The target was a bacterial DUF6429 domain-containing protein.

Target sequence: MEERLTYDKDKLDEVCLALLYLTAFGEKHPWSPEMSYRAWKAFDHGVLDRLYEKGYIADSKNKAKSVLFMEGGFEKARELFEKYFSAEGEE

Starting minibinder sequence: QEKLPLSLLRIAYKGEKELYDSVESYDKEIKYKVKKAKKKAKKSGSEEAEEELEKDEKEYFHTTKSLPRLKKFEKHLKKMIKEQEEEEQ

Predicted starting complex, target first:
């Protein structure tokens, strides 16, 4: 609890978005040549609601076990993951 | 190059472990759903049953593939935390 009081919620949201990238998987759709991306749903509803409000993921208040990345959301998640969690020399 | 504070790294570590547990639980659930969907598709042969099976098989494939990635990253996070603890001493 106290550790959450030592950082702002925007940084927490970035960490969580980066972690969503970790298990992201692509889907092809018969109506579109472009891939869509989903990630396994996790984390507090407050975090997920803020990521939705920021336009990174679709609404996650449903029974699905995964969340859908919105346009640009997957790329942002990858950017954040690489920024915070990539070791030097790793891909 | 950007470093997170240790408090956020530890939260990420906890969150990653919780994600692993959630995906592992779902992997067991979807494995059972695939078994049921296979029986239904075999008996009925309907297009609806085959579509349900395909959907469930895709979900199962993704849960199964996710588990080793999460485990590998857990070790990575643990290493990151240890190294940063040493740097901050």
């Amino acid at each position: 609890m106290e550790e959450r009081l030592t950082y702002d919620k925007d940084k927490l949201d970035e960490v969580c978005l980066a972690l969503l990238y970790l298990t992201a998987f692509g889907e092809k759709h018969p109506w579109s040549p472009e891939m869509s991306y989903r990630a396994w749903k996790a984390f507090d509803h407050g975090v997920l609601d803020r990521l939705y409000e920021k336009g990174y993921i679709a609404d996650s208040k449903n029974k699905a076990k995964s969340v859908l990345f919105m346009e640009g959301g997957f790329e942002k998640a990858r950017e954040l993951f690489e920024k915070y969690f990539s070791a030097e020399g790793e891909e | 190059q950007e470093k997170l504070p240790l408090s956020l790294l530890r939260i990420a570590y906890k969150g990653e472990k919780e994600l692993y547990d959630s995906v592992e639980s779902y992997d067991k659930e979807i494995k059972y759903k695939v078994k049921k969907a296979k029986k239904k598709a075999k008996k009925s042969g309907s297009e609806e049953a085959e579509e349900e099976l395909e959907k469930d098989e895709k979900e199962y494939f993704h849960t199964t593939k996710s588990l080793p990635r999460l485990k590998k990253f857990e070790k990575h996070l643990k290493k990151m935390i240890k190294e940063q603890e040493e740097e901050e001493q």

None of these binders was made or assayed, so every structure and every effect on binding is a prediction.

## Step 1: S66R and M80S

Both mutations fell in the binder's second helix, where S66 touched target T23 and hydrogen-bonded to W40, and M80 rested on target F85. The pair was predicted to destabilize the complex, and the starting design remained the incumbent. R66 kept T23 and bonded to the target's A24 backbone instead of W40, while S80 lost contact. Giving up either the tryptophan bond or the nonpolar cover on F85 could explain the decline.

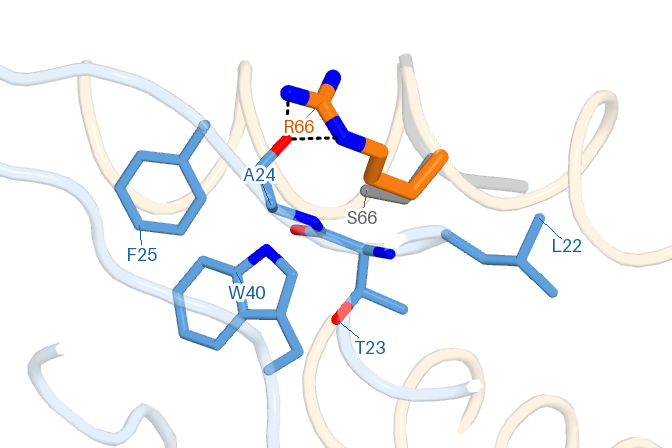
S66R by target T23, A24 and W40, with the old side chain gray, the new one orange and target residues blue. Here and below, any dashes link polar atoms that lie close in one sampled model; the text counts only contacts that most of the models share.

## Step 2: G15I and H62W

Binder G15, in the first helix, only grazed target F43, and H62, in the second, lay against target F25 and W40. The mutations were predicted to be tolerated, and the incumbent stood. I15 reached target L19 and F43. W62 kept the histidine's partners and added target A39, S66 and a hydrogen bond to the T23 backbone. These extra contacts brought no net benefit.

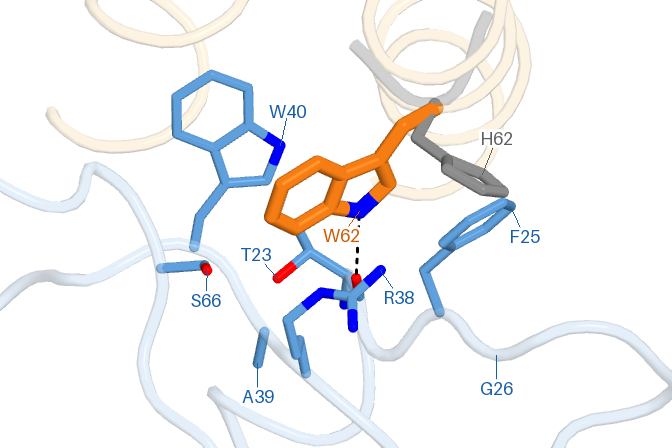
H62W among target T23, F25, A39 and W40.

## Step 3: L19Q and E59L

In the first helix, binder L19 touched target A42; in the second, E59 brushed target W40. This design was predicted to bind better and became the incumbent. Q19 hydrogen-bonded to the backbone of target L19 and contacted A42 and F43, while L59 settled against target F25 and W40. Binder Y26 also gained a bond to the target's K41 backbone. The amide probably satisfied an available backbone group, and leucine plausibly suited the aromatic patch better than a carboxylate, though their contributions were not separated.

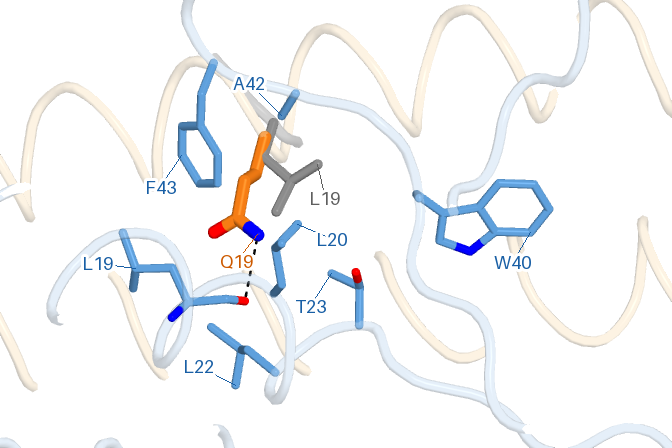
L19Q near target L19, A42 and F43.

## Step 4: R69P and F73A

Along the second helix, binder R69 leaned on target L22 and hydrogen-bonded to its backbone, and F73 sat among target L19, L22, F81 and F85. The pair was predicted to be severely damaging and was discarded. P69 touched L22 without the bond, and A73 hardly reached it. Alanine likely left the hydrophobic pocket empty, and proline may also have distorted the helix.

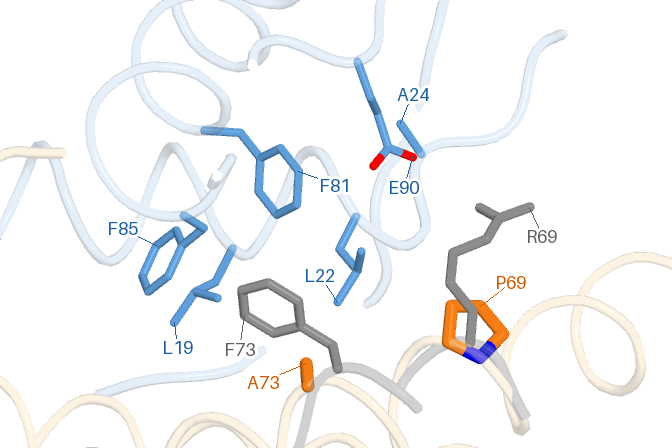
F73A and R69P with target L19, L22, F81 and F85.

## Step 5: E18R and F73Y

Binder E18, in the first helix, skimmed target F43, while F73 occupied the pocket of target L19, L22, F81 and F85. Predicted binding was about unchanged, so neither mutation was kept. R18 bonded to the target's A42 backbone and formed a salt bridge with D44. Y73 held target L22 and F81 but traded L19 and F85 for A87 and a hydrogen bond to E90. The polar gains may have been offset by lost nonpolar contact.

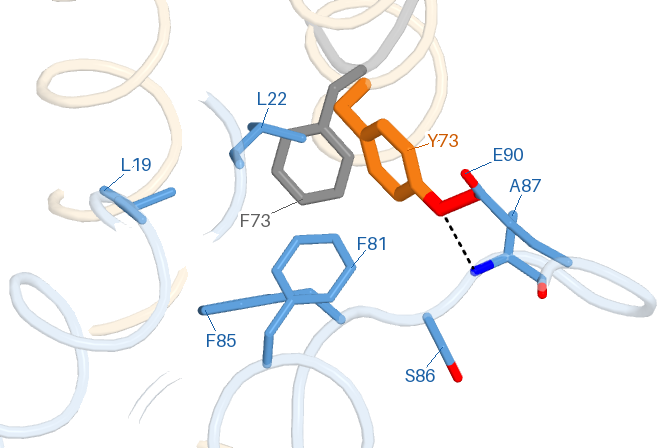
F73Y with target L22, F81, F85, A87 and E90.

## Step 6: I11L and H76S

Binder I11, in the first helix, made glancing contact with target L12, and H76, in the second, hydrogen-bonded to the target's F85 backbone. The changes were predicted to be neutral, leaving the incumbent in place. L11 remained as marginal as the isoleucine, and S76 made no lasting contact. The histidine's bond therefore seemed dispensable.

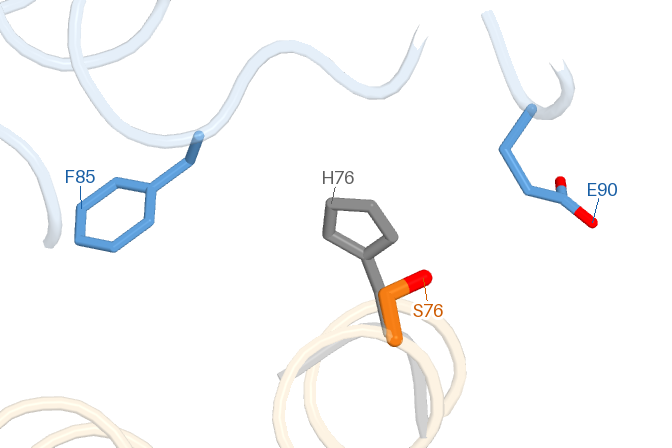
H76S near target F85 and E90.

## Step 7: E18D and S66D

Binder E18 lay just within reach of target F43, and S66 touched target T23 while bonding to W40. The two aspartates were predicted to be tolerated but were not carried forward. D18 lost contact with the target, whereas D66 preserved both of the serine's interactions. A short side chain able to accept a hydrogen bond from tryptophan appeared sufficient there.

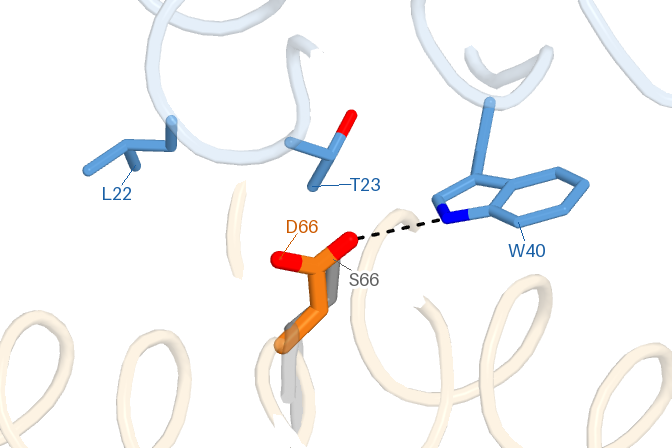
S66D beside target T23 and W40.

## Step 8: A12Q and F73H

Binder A12, in the first helix, rested on target F85, which also lined the pocket around F73 together with L19, L22 and F81. The design was predicted to bind far worse and was dropped. No reliable bound arrangement emerged, so new contacts could not be read. Both mutations put polar groups against a hydrophobic surface, and glutamine added bulk, either of which might have disrupted the fit.

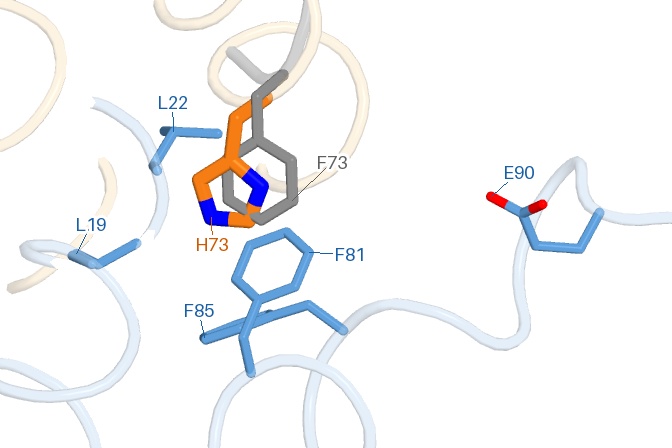
F73H with target L19, L22, F81 and F85.

## Step 9: R69L and H76Y

Binder R69 and H76 hydrogen-bonded to the target backbone at L22 and F85, respectively. Replacing them was predicted to destabilize the complex, and the incumbent stayed. L69 still touched L22, Y76 only skirted F85, and both bonds disappeared. Since the H76 bond had been lost without apparent cost in step 6, the missing arginine bond was the likelier cause, although tyrosine's bulk could also have mattered.

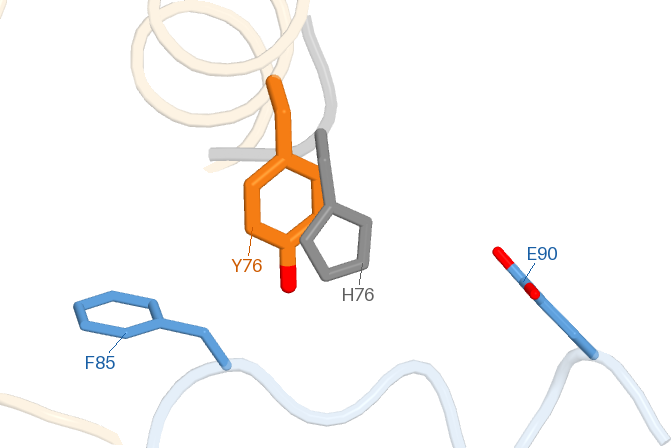
H76Y near target F85 and E90.

## Step 10: L8M and G15L

In the first helix, binder L8 contacted target K11, and G15 faintly touched target L19 and F43. The pair was predicted to stabilize the complex, giving a new incumbent that also retained Q19 and L59. M8 spanned target Y7 and K11, and L15 lay against F43. Both probably buried more nonpolar surface, and leucine favors a helix more than glycine does. Filling position 15 was not necessarily enough, however, since the pair containing G15I had been neutral.

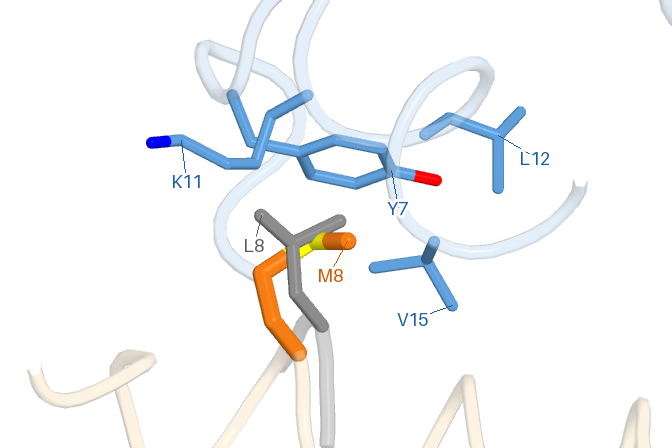
L8M with target Y7, K11, L12 and V15.

## Step 11: Q19E and L70M

Binder Q19 bonded to the target's L19 backbone and touched A42 and F43, while L70, in the second helix, covered target L22 and T23. The mutations were predicted to be damaging and were not kept. M70 preserved the leucine's contacts, but E19 retained only A42, and the bond from binder Y26 to target K41 vanished. This pointed toward glutamate, which cannot donate a hydrogen bond as glutamine does and is costly to bury.

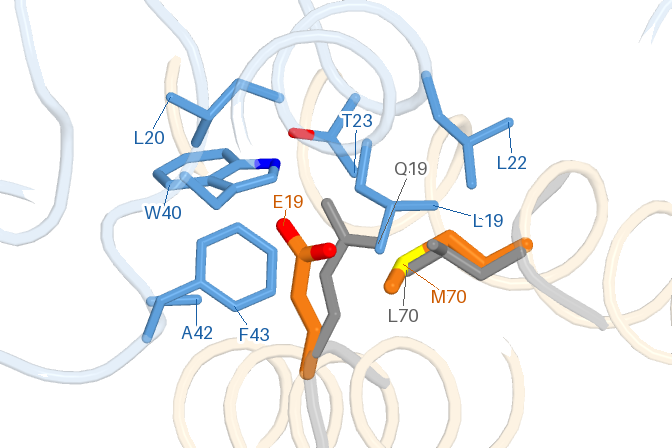
Q19E and L70M with target L19, L22, T23, A42 and F43.

## Step 12: I30Q and T63Q

Binder I30, in the first helix, touched target W40 and K65, and T63, in the second, also met W40. Little changed in predicted binding, and the incumbent stood. Q63 stayed on W40, Q30 lost contact, and binder S66 no longer bonded to the tryptophan. Neither that bond nor the contacts of I30 appeared essential.

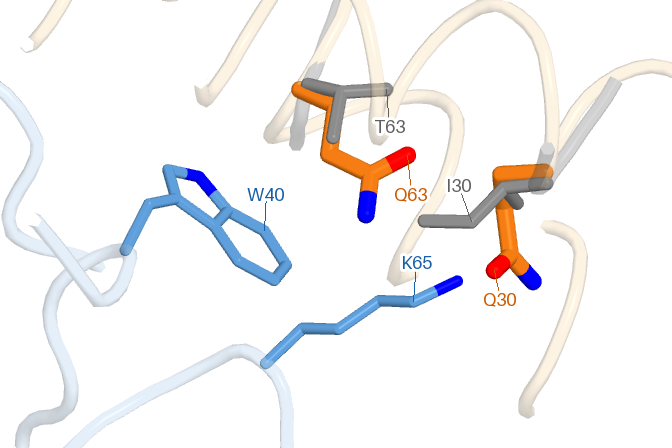
I30Q and T63Q near target W40 and K65.

## Step 13: L6A and T63Q

Binder L6, in the first helix, had no consistent target partner, while T63 rested on target W40. This combination was predicted to be tolerated, without displacing the incumbent. A6 remained out of contact and Q63 again met W40, suggesting that position 63 had room for a longer polar side chain.

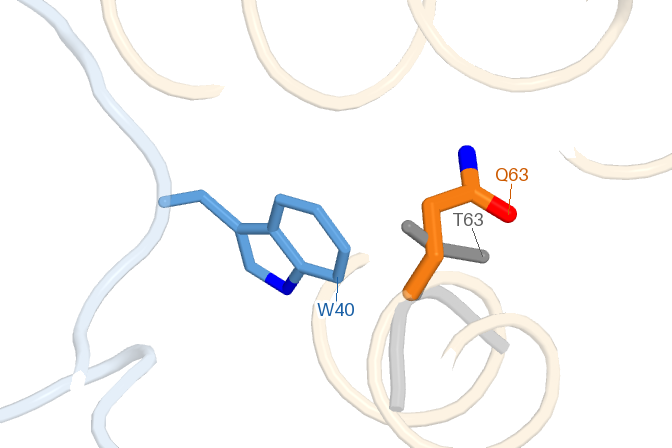
T63Q beside target W40.

## Step 14: Q1H and E83K

Binder Q1, in the N-terminal loop, brushed target G89 and E91, and binder E83, in the second helix, had no stable contact. The predicted effect was negligible, and neither mutation was adopted. H1 grazed target K83 and S86, while the new lysine found no partner. Both positions were probably too peripheral to matter much.

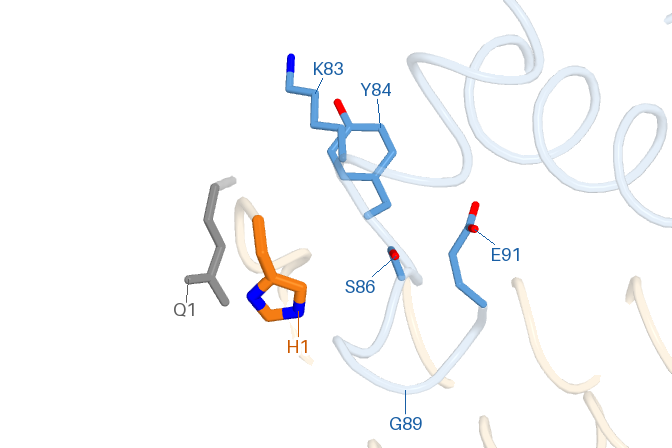
Q1H near target K83, S86, G89 and E91.

## Step 15: I11V and F73M

Binder I11 touched target Y7 in the incumbent, and F73 filled the pocket of target L19, L22, F81 and F85. The variant was predicted to bind about as well, so the incumbent remained. V11 only grazed target L12, while M73 kept L22, F81 and F85. The pocket apparently accepted a large nonpolar side chain without an aromatic ring.

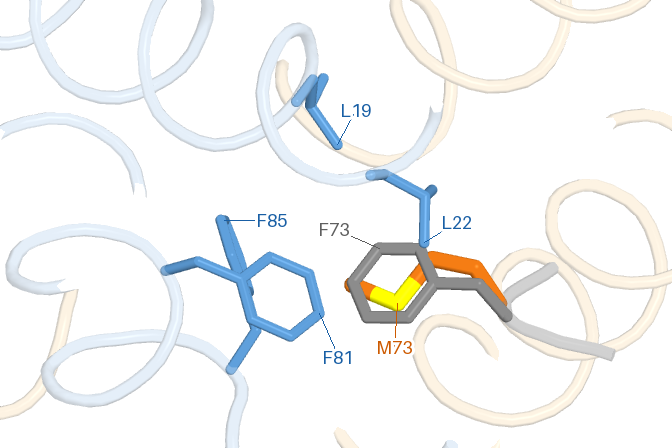
F73M among target L19, L22, F81 and F85.

## Step 16: E2P and H62Y

Binder E2, in the N-terminal loop, touched target Y84 and formed a salt bridge with target K83; H62 lay against target F25 and W40. The pair was predicted to be neutral and was set aside. P2 touched K83 without the bridge, and Y62 kept both aromatic partners while bonding to the target's G26 backbone. Either both changes mattered little or the gain and loss cancelled.

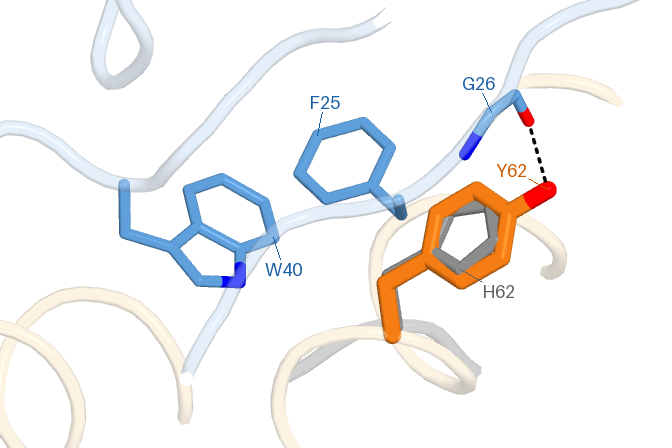
H62Y with target F25, G26 and W40.

## Step 17: L15I and E16A

In the first helix, binder L15 rested on target F43 and E16 on target L19. The mutations were predicted to be damaging, and the incumbent held. I15 reached target C16 and L19 as well as F43, while A16 scarcely met L19. The contacts alone did not explain the result; lost cover from the glutamate's carbon chain or a poorer helical fit for branched isoleucine might have contributed.

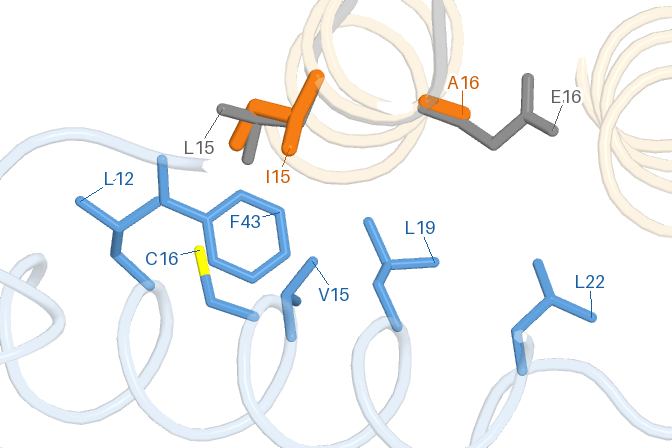
L15I and E16A with target C16, L19 and F43.

## The final design

The best design came from step 10 and carried L8M, G15L, L19Q and E59L. It was predicted to bind better than the starting design, with a confidently modelled interface.

Final sequence: QEKLPLSMLRIAYKLEKEQYDSVESYDKEIKYKVKKAKKKAKKSGSEEAEEELEKDEKLYFHTTKSLPRLKKFEKHLKKMIKEQEEEEQ

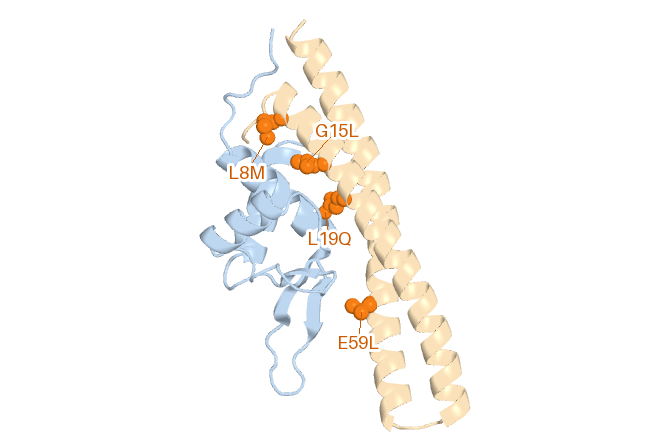
The final complex, with the target pale blue, the binder pale orange and side chains that differ from the start as orange spheres.

## What this target wants

The predictions favored a large, mostly nonpolar side chain at binder position 73, in the pocket of target L19, L22, F81 and F85. Phenylalanine, methionine and tyrosine all served. Binder L4, A12, L77 and M80 surrounded target F85, and L70 covered L22 and T23, though their individual importance was not established.

At the target's aromatic patch of F25 and W40, the favored designs had leucine at binder position 59 and a ring at 62, where histidine, tyrosine and tryptophan were all accepted. Short polar residues suited position 66. The first helix did best with M8 against target Y7 and K11, and L15 against F43. Hydrogen-bond donors were favored at binder positions 19 and 69, with glutamine and arginine reaching the target backbone at L19 and L22.

The predictions argued against alanine or histidine at binder position 73, glutamine at 12, glutamate at 19 and proline or leucine at 69, as well as the pairs S66R with M80S and L15I with E16A. Mutations always came in pairs, so blame for any single one remained an inference. Extra contacts alone did not ensure better predicted binding.